A lysine, set on a strand just before a long, highly charged loop, is the landmark of this site on the co-chaperonin GroES from Streptococcus anginosus. The binder is an antibody Fv. Every structure here is computed, and every change in binding is a prediction, with nothing measured.

The target sequence: MLKPLGDRVVLKVEEKEQKVGGFVIAGAGQDATKTAKVVAAGDGIRTLNGELVAPSVKAGDTVLVESHAGIEVKDGEEKYLVVNEANILAIVE

The starting Fv: VH: DVQLVESGGGLVQPGGSRKLSCAASGFLFDLYRMHWVRQAPEKGLEWVAYILASGSKKYYADTVKGRFTISRDNPKNTLFLQMTSLRSEDTAMYYCARYEFGVSGIWEGMDVWGAGTTVTVSS VL: DIQLTQSPASLAVSLGQRVTISCRASESVSDDGNDYMQWYQQKPGQPPKLLIYAADNLESGVPARFSGSGSGTDFSLNIHPVEEDDIAMYFCQQDLSGPLTFGGGTKLEIK

Modelled complex:
């Protein structure tokens, strides 16, 4: 499993649920944002005073992220997206 | 190592019931849509059903709608297919499959398959 | 429902030759610049194995002698050069619209 450094966050992008006669529609890649599950979050970044500030997200959270943010990485046969915390727009409740 | 293992097949009489299981290991099961696909002897592939990662939505082929129920137990990494009112045409090898969703937002197909379990409907 | 028609139903070729397998959809399986067509290989006694996704993307671990092409209603799987390990059934599959459907399959044999 990837261990992200700093303010980086490992995400698994979620398919978008849409309803058309009970079937999911393709084409989710056209949206400005996408939903993902947080798999792992880094330990954070240090302030000028030396304090470690952890990311606002943790493993298990569902988040909203900009569609073009981050880098695809593979861990074995698993595909993940690695972003900086700044690219995470919101936690989805 | 990513693995899917089906079980629960066997011989069953017409009108009978059977519950198939698919045990998943080596990946974060609750992040993936899962499918059942069947293949009659010496025939092609027929999609049967799929269930979203959360279990919130379920979809069925018309040939099984009302008779089969797909479900999942995410804490136990297990996918199920409850079959009822079985008919001779339901005789097939039943595969479970993981469906991959790419980081770019498109579906990438059934990238992991189990070895299958055989259901035979005969008197 | 989107029906997929594969051709030919079977063929036999010599090692090293090129094989082209066709898959024709009853309606377009393309949307927003994406092609929702997959190709699978099934060797005797084995489950299917993903070869190509989204028309022309090679799945990890699949040899480069496999390639896919096409858009809309007409898609092809190409194998060149054909090797003995390629003796199998090949299936196309669409996931643009429910229900998901497979082609009828193409059997490849070596002369």
């Amino acid at each position: 499993m990837l261990k992200p450094l700093g303010d980086r966050v490992v995400l698994k992008v979620e398919e978008k649920e849409q309803k058309v006669g009970g079937f999911v529609i393709a084409g989710a890649g056209q949206d400005a944002t996408k939903t993902a599950k947080v798999v792992a979050a880094g330990d954070g970044i240090r302030t000028l005073n030396g304090e470690l500030v952890a990311p606002s997200v943790k493993a298990g959270d569902t988040v909203l992220v900009e569609s073009h943010a981050g880098i695809e990485v593979k861990d074995g046969e698993e595909k993940y997206l690695v972003v900086n915390e700044a690219n995470i727009l919101a936690i989805v409740e | 190592d990513v693995q899917l293992v089906e079980s629960g097949g066997g011989l069953v009489q017409p009108g009978g019931s059977r519950k198939l299981s698919c045990a998943a290991s080596g990946f974060l099961f609750d992040l993936y849509r899962m499918h059942w696909v069947r293949q009659a002897p010496e025939k092609g592939l027929e999609w049967v059903a799929y269930i979203l990662a959360s279990g919130s939505k379920k979809y069925y082929a018309d040939t099984v709608k009302g008779r089969f129920t797909i479900s999942r137990d995410n804490p136990k990494n297990t996918l199920f297919l409850q079959m009822t009112s079985l008919r001779s045409e339901d005789t097939a090898m039943y595969y479970c499959a993981r469906y991959e969703f790419g980081v770019s937002g498109i579906w990438e197909g059934m990238d992991v398959w189990g070895a299958g379990t055989t259901v035979t409907v005969s008197s | 429902d989107i029906q997929l028609t594969q051709s030919p139903a079977s063929l036999a070729v010599s090692l090293g030759q090129r094989v082209t397998i066709s898959c024709r959809a009853s309606e377009s399986v393309s949307d927003d610049g994406n092609d929702y067509m997959q190709w699978y290989q099934q060797k005797p006694g084995q489950p299917p194995k993903l070869l190509i996704y989204a028309a022309d993307n090679l799945e990890s671990g699949v040899p480069a002698r496999f390639s896919g092409s096409g858009s809309g209603t007409d898609f092809s799987l190409n194998i060149h050069p054909v090797e003995e390990d390629d003796i199998a059934m090949y299936f196309c599959q669409q996931d643009l619209s429910g229900p998901l459907t497979f082609g009828g399959g193409t059997k490849l044999e070596i002369k």

Heavy- and light-chain residues carry H: and L:, numbered sequentially along each chain instead of by an antibody scheme; target residues have no prefix. At the outset, H:L31, H:Y32 and H:E100 surround that lysine, K12. H:R33 pairs with E15, H:R98 with E78 and H:E108 with K79. Each round modifies the working design, the best so far, and is compared with it.

The H:Y32F/H:S104G/L:D32S/L:Y36N form is predicted to grip the target less tightly. In CDR-H1, H:Y32 loses the hydroxyl that bonds to E78, while CDR-L1 shortens side chains lying against Q30 and A26. H:S104 has no lasting contact. The variant cannot be placed reliably, so the cause stays open.

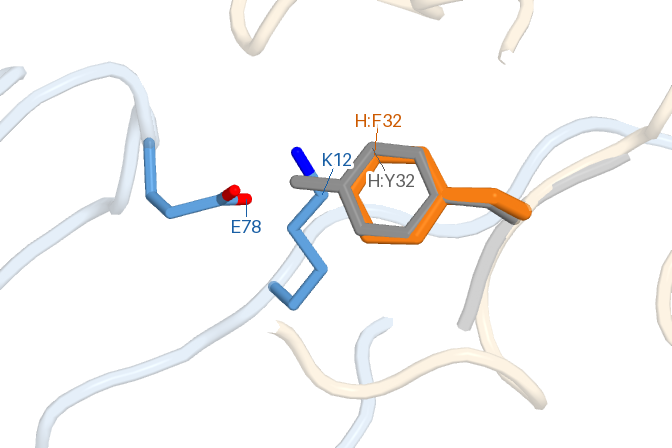
H:Y32F beside K12 and E78, with the old side chain gray, the new one orange and target residues blue. The close-ups each come from a single predicted structure, whose polar contacts are dashed; the description keeps to bonds found in a majority of the models.

For H:R98G/H:F101H/H:V103I, the computed outcome is a large loss. These CDR-H3 substitutions remove the salt bridge to E78, put a smaller, polar ring where phenylalanine covers V13 through E15, and enlarge the valine against V13, E72 and Y80. No dependable pose emerges to separate their effects.

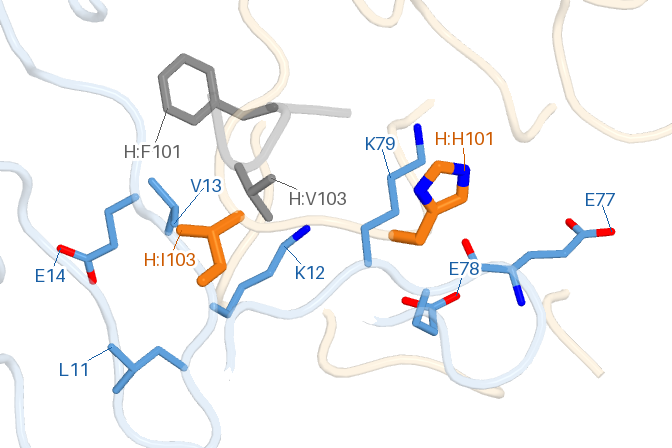
H:V103I and H:F101H laid onto the earlier pose, near L11 through E14 and E77 through K79.

If you make H:L52Y/H:F101R/H:W107Y/L:S60E, predicted binding goes down. H:L52 rests against E17, H:F101 covers the start of the loop, and H:W107 hydrogen-bonds to E15; L:S60 makes no regular contact. Arginine might seem suited to these glutamates, but the pose is too uncertain to judge it.

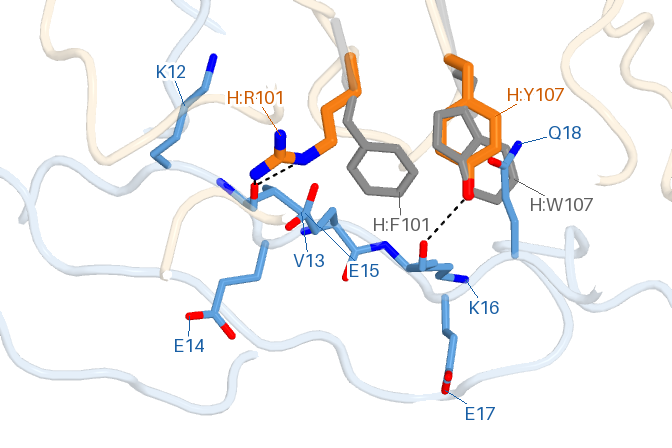
H:F101R and H:W107Y along K12 through Q18.

Next comes H:R98F alone, and modelled binding worsens sharply. Phenylalanine keeps bulk at the base of CDR-H3 but cannot pair with E78, and the complex no longer settles convincingly. The arginine's charge probably matters, consistent with the earlier glycine variant.

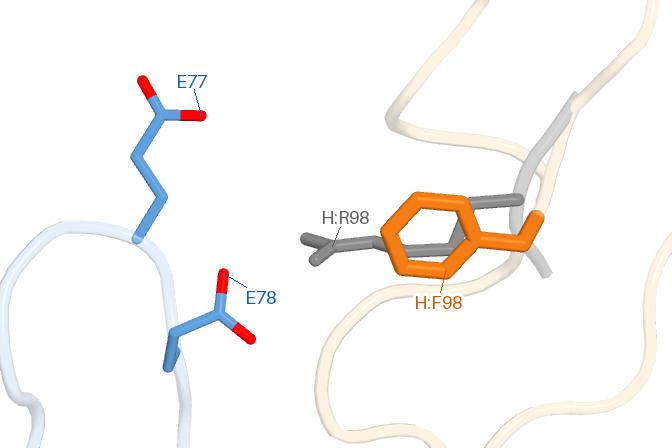
H:R98F laid onto the earlier pose, beside E77 and E78.

For H:W107P/H:D111N/L:G98V, predicted binding is higher. Proline gives up the tryptophan's contacts with E15 and A26 and just grazes Q18. H:N111 brushes E77, where losing a negative charge may help, and L:V98 in CDR-L3 makes a new backbone hydrogen bond with K19.

The pose shifts: H:F101 releases V13 and E14, and H:V103 releases V13, while H:Y50 bonds to Q18, H:G105 pairs backbones with K16, and L:D31 forms a salt bridge with K19. A fuller hold on the loop plausibly explains the gain. All three substitutions enter the working design.

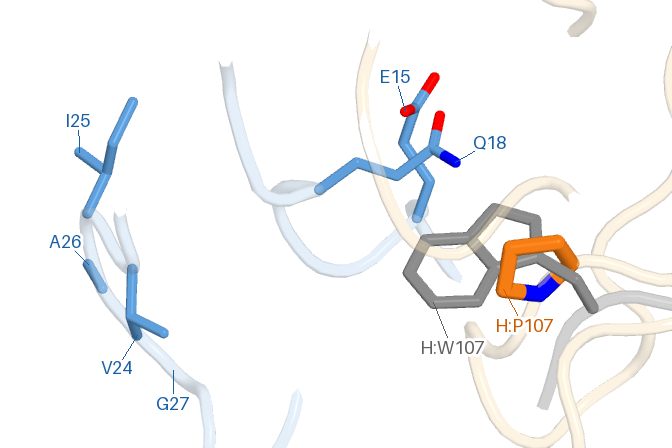
H:W107P with E15, Q18 and V24 through G27.

H:L31W appears, in the model, to impair binding severely. This CDR-H1 leucine lies against K12 and K37, whose long aliphatic stems suit a nonpolar partner. Tryptophan yields no trustworthy pose, perhaps because it is too large.

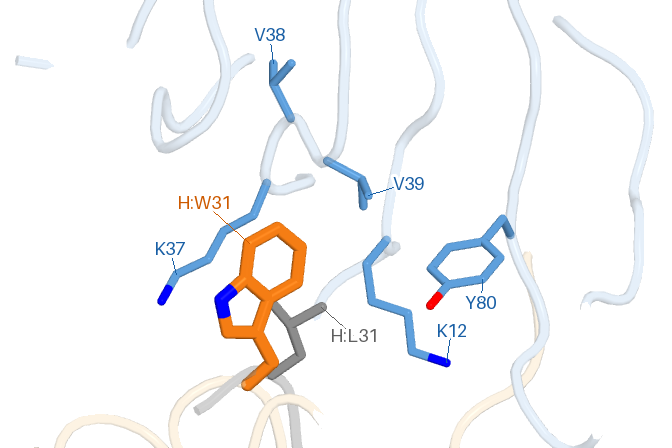
H:L31W near K12, K37, V39 and Y80.

The H:G26S/H:Y32Q/H:E108K/L:L100V form is expected to hold the target far less tightly. H:G26 and L:L100 only skim E78 and Q18, and glutamine removes the ring against K12. With no reliable structure, my main suspect is H:E108K, which puts a positive charge where glutamate pairs with K79.

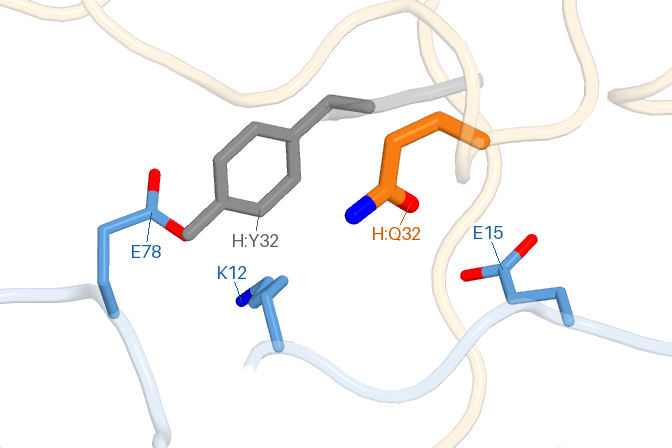
H:Y32Q among K12, E15 and E78.

The predicted result of L:D32S/L:S60P/L:D95T is a large loss. Position L:32 goes from brushing A28 through Q30 to brushing only Q30, L:P60 grazes K74, and L:T95 keeps the backbone bond to Q18. A few contacts even appear elsewhere, so the contacts do not explain the drop.

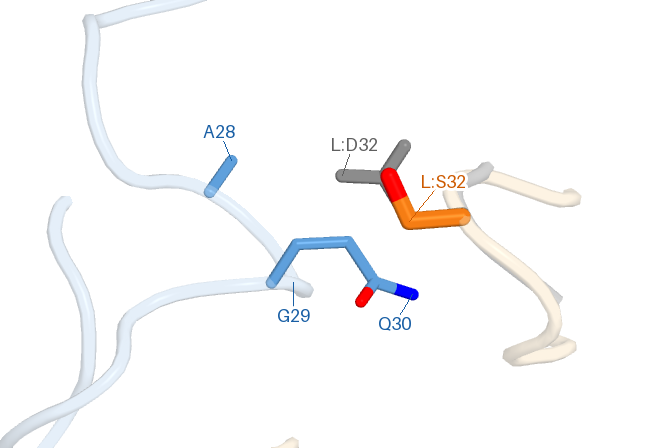
L:D32S beside A28, G29 and Q30.

Make H:R98N/H:E100Q/L:D31Y/L:D32E, and computed binding falls steeply. The first three remove the charges paired with E78, K12 and K19, respectively; the last lengthens an acid near Q30. The pose becomes uncertain. Neutral amides may be poor stand-ins here, though no substitution is isolated.

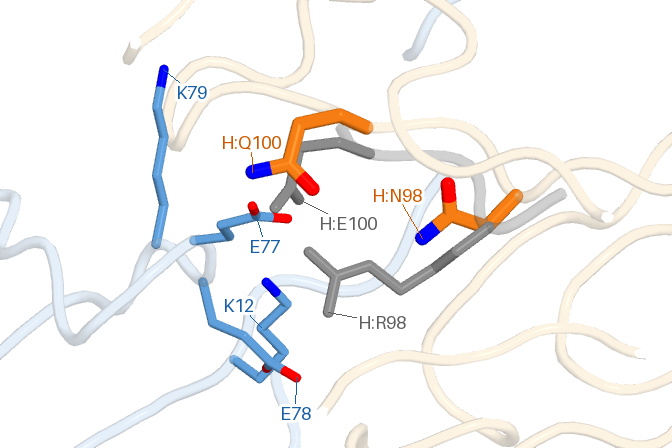
H:E100Q and H:R98N near K12, E77, E78 and K79.

With H:L28T/H:V103I/H:E108D/L:D32S, modelled binding worsens. Isoleucine retains the valine's contacts with K34, E72 and L81 and adds a backbone bond to E72, and aspartate still reaches K79. However, H:T28 and L:S32 lose their light contacts, and the L:D31 bridge to K19 disappears. These small losses may add up, despite gains elsewhere.

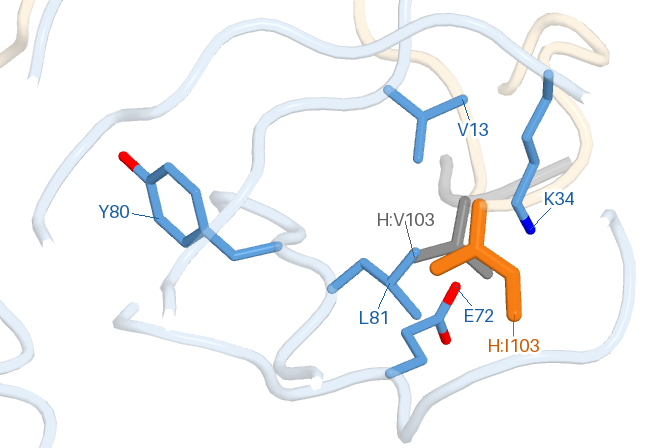
H:V103I among V13, K34, E72, Y80 and L81.

For H:L52R, binding is computed to be higher. The CDR-H2 leucine hardly reaches E15, whereas arginine lies along it and forms salt bridges with E15 and E17. A long, positive side chain evidently suits this acidic stretch. L:L96 also gains a backbone bond to Q18, and the arginine joins the working design.

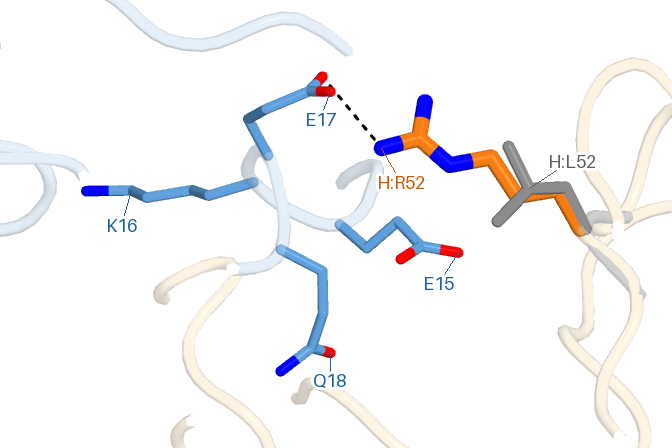
H:L52R beside E15 through Q18.

H:F101M looks likely, by prediction, to impair binding. Methionine still lies against E15, and H:V103 picks up K79 and Y80, but the backbone bond between H:G105 and K16 is lost. The substitution may disturb how CDR-H3 meets the loop.

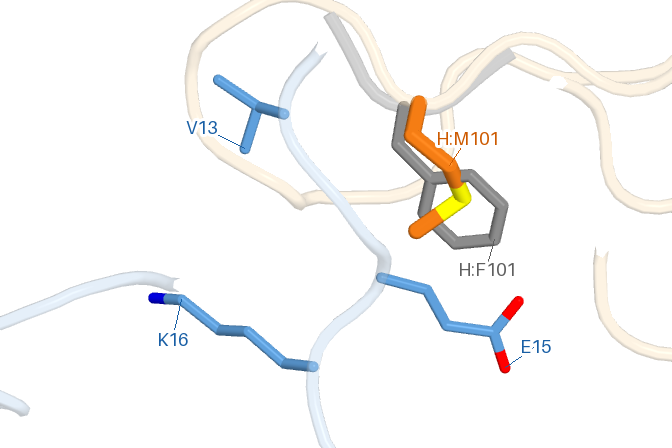
H:F101M near V13, E15 and K16.

The H:E108Y form is modelled as gripping much less tightly. Tyrosine cannot reproduce the salt bridge to K79, and no credible pose remains. Since aspartate preserves the bridge while lysine also accompanies a large predicted loss, this position seems to need an acid.

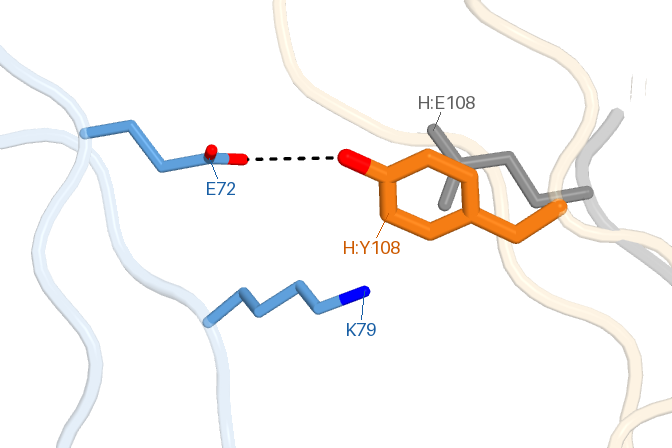
H:E108Y beside E72 and K79.

The outcome of H:Y32G/H:V112I/L:L96W is essentially no change in predicted binding. Glycine abandons K12, isoleucine sits more fully against E77, and tryptophan keeps the leucine's contacts with Q18 and K19. H:V2 and H:L28 gain contacts with E77 and E78, while the L:D31 bridge goes. Gains and losses may cancel, and the working design stands.

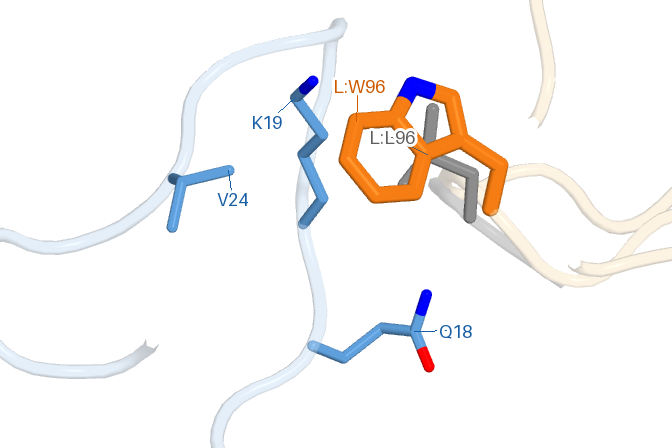
L:L96W with Q18, K19 and V24.

If you make H:Y32F/H:K58T/H:F101Q/H:M110I, predicted binding goes up. H:F32 lies against E78 as well as K12. H:Q101 keeps the contact with E15 and hydrogen-bonds to the V13 backbone, which the side chains of phenylalanine and methionine cannot do. Neither H:58 nor H:110 has a steady contact, before or after.

Elsewhere, H:Y59 meets Q18 and H:E100 engages the K79 backbone, although H:K57 loses a salt bridge to E17. The credit cannot be divided, and all four are carried forward.

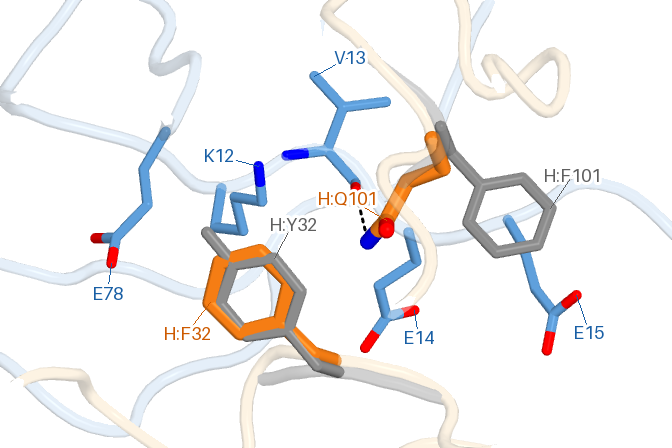
H:F101Q and H:Y32F near K12 through E15 and E78.

With H:F32Y/H:Q101N/L:N34D/L:V98S, computed binding weakens. Tyrosine restores a hydrogen bond to E78, but the shorter asparagine touches E14 and E15 without bonding to V13. Serine merely brushes Q18 and K19, where valine lies against Q18 and V20 and pairs backbones with K19 and G21. L:34 remains out of contact. The looser hold on the loop is a plausible cause.

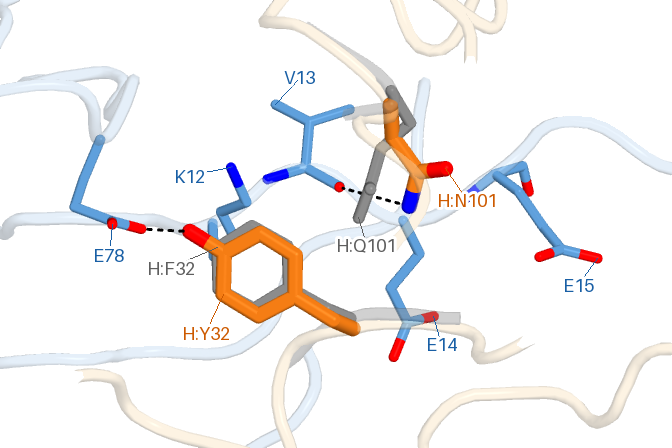
H:Q101N and H:F32Y near K12 through E15 and E78.

For H:L31G, predicted binding is far lower. Glycine loses K37 and scarcely reaches K12. Taken with the tryptophan result, this suggests that the position needs a medium-sized nonpolar side chain, enough to cover the lysine stems without crowding them.

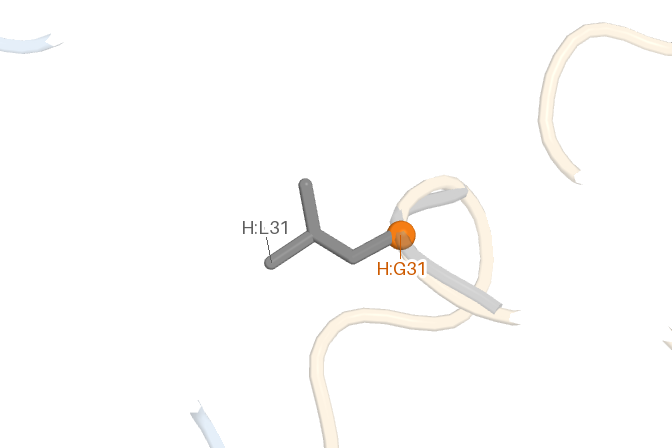
H:L31G, with the old binder laid onto the new pose and no target residue close enough to be drawn.

L:V98G appears to impair binding in the model. Glycine keeps the backbone bond with G21 but loses that with K19, along with the packing against Q18 and V20. CDR-L1 gains contacts, yet H:Y59 releases V20 and H:Q101 releases V13. As with serine, the result suggests that valine helps seat the loop, and it supports a real contribution from the earlier L:G98V.

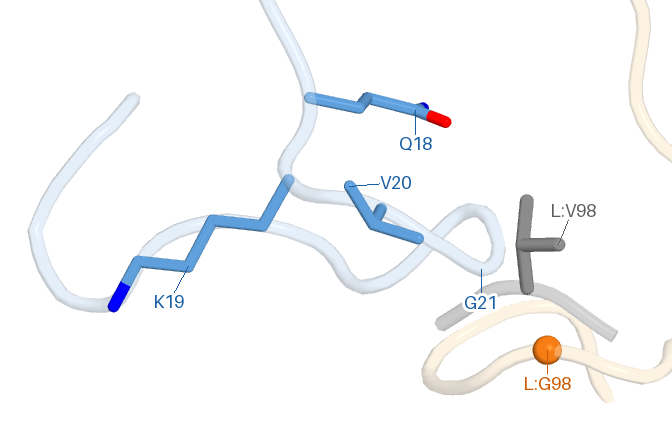
L:V98G along Q18 through G21.

The best design overall therefore carries H:Y32F/H:L52R/H:K58T/H:F101Q/H:W107P/H:M110I/H:D111N/L:G98V. It is predicted to bind far better than the starting Fv, with a confidently modelled interface.

The final Fv: VH: DVQLVESGGGLVQPGGSRKLSCAASGFLFDLFRMHWVRQAPEKGLEWVAYIRASGSKTYYADTVKGRFTISRDNPKNTLFLQMTSLRSEDTAMYYCARYEQGVSGIPEGINVWGAGTTVTVSS VL: DIQLTQSPASLAVSLGQRVTISCRASESVSDDGNDYMQWYQQKPGQPPKLLIYAADNLESGVPARFSGSGSGTDFSLNIHPVEEDDIAMYFCQQDLSVPLTFGGGTKLEIK

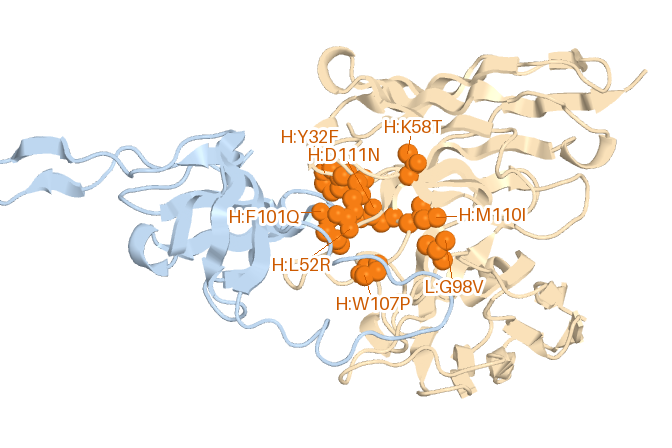
The whole final complex, with the target pale blue, the binder pale orange and side chains that differ from the start as orange spheres.

The predictions favor a binder that matches this site's alternating charges: arginine at H:98 for E78, an acid at H:108 for K79, and arginine at H:52 for E15 and E17. H:R33 against E15 and H:E100 against K12 complete the pattern, though neither is tested alone.

They also favor well-sized nonpolar side chains, with leucine at H:31 across K12 and K37, and valine at L:98 against Q18 and V20. Backbone bonds from H:G105 and CDR-L3 hold the loop between K16 and G21, and H:V103 sits by K34, E72 and L81. Glutamine at H:101, long enough to reach the V13 backbone, is supported only in combination, while H:32 seems more forgiving.

On these predictions, avoid removing the charges at H:98 and H:108, putting tryptophan or glycine at H:31, using methionine at H:101, or trimming the valine at L:98.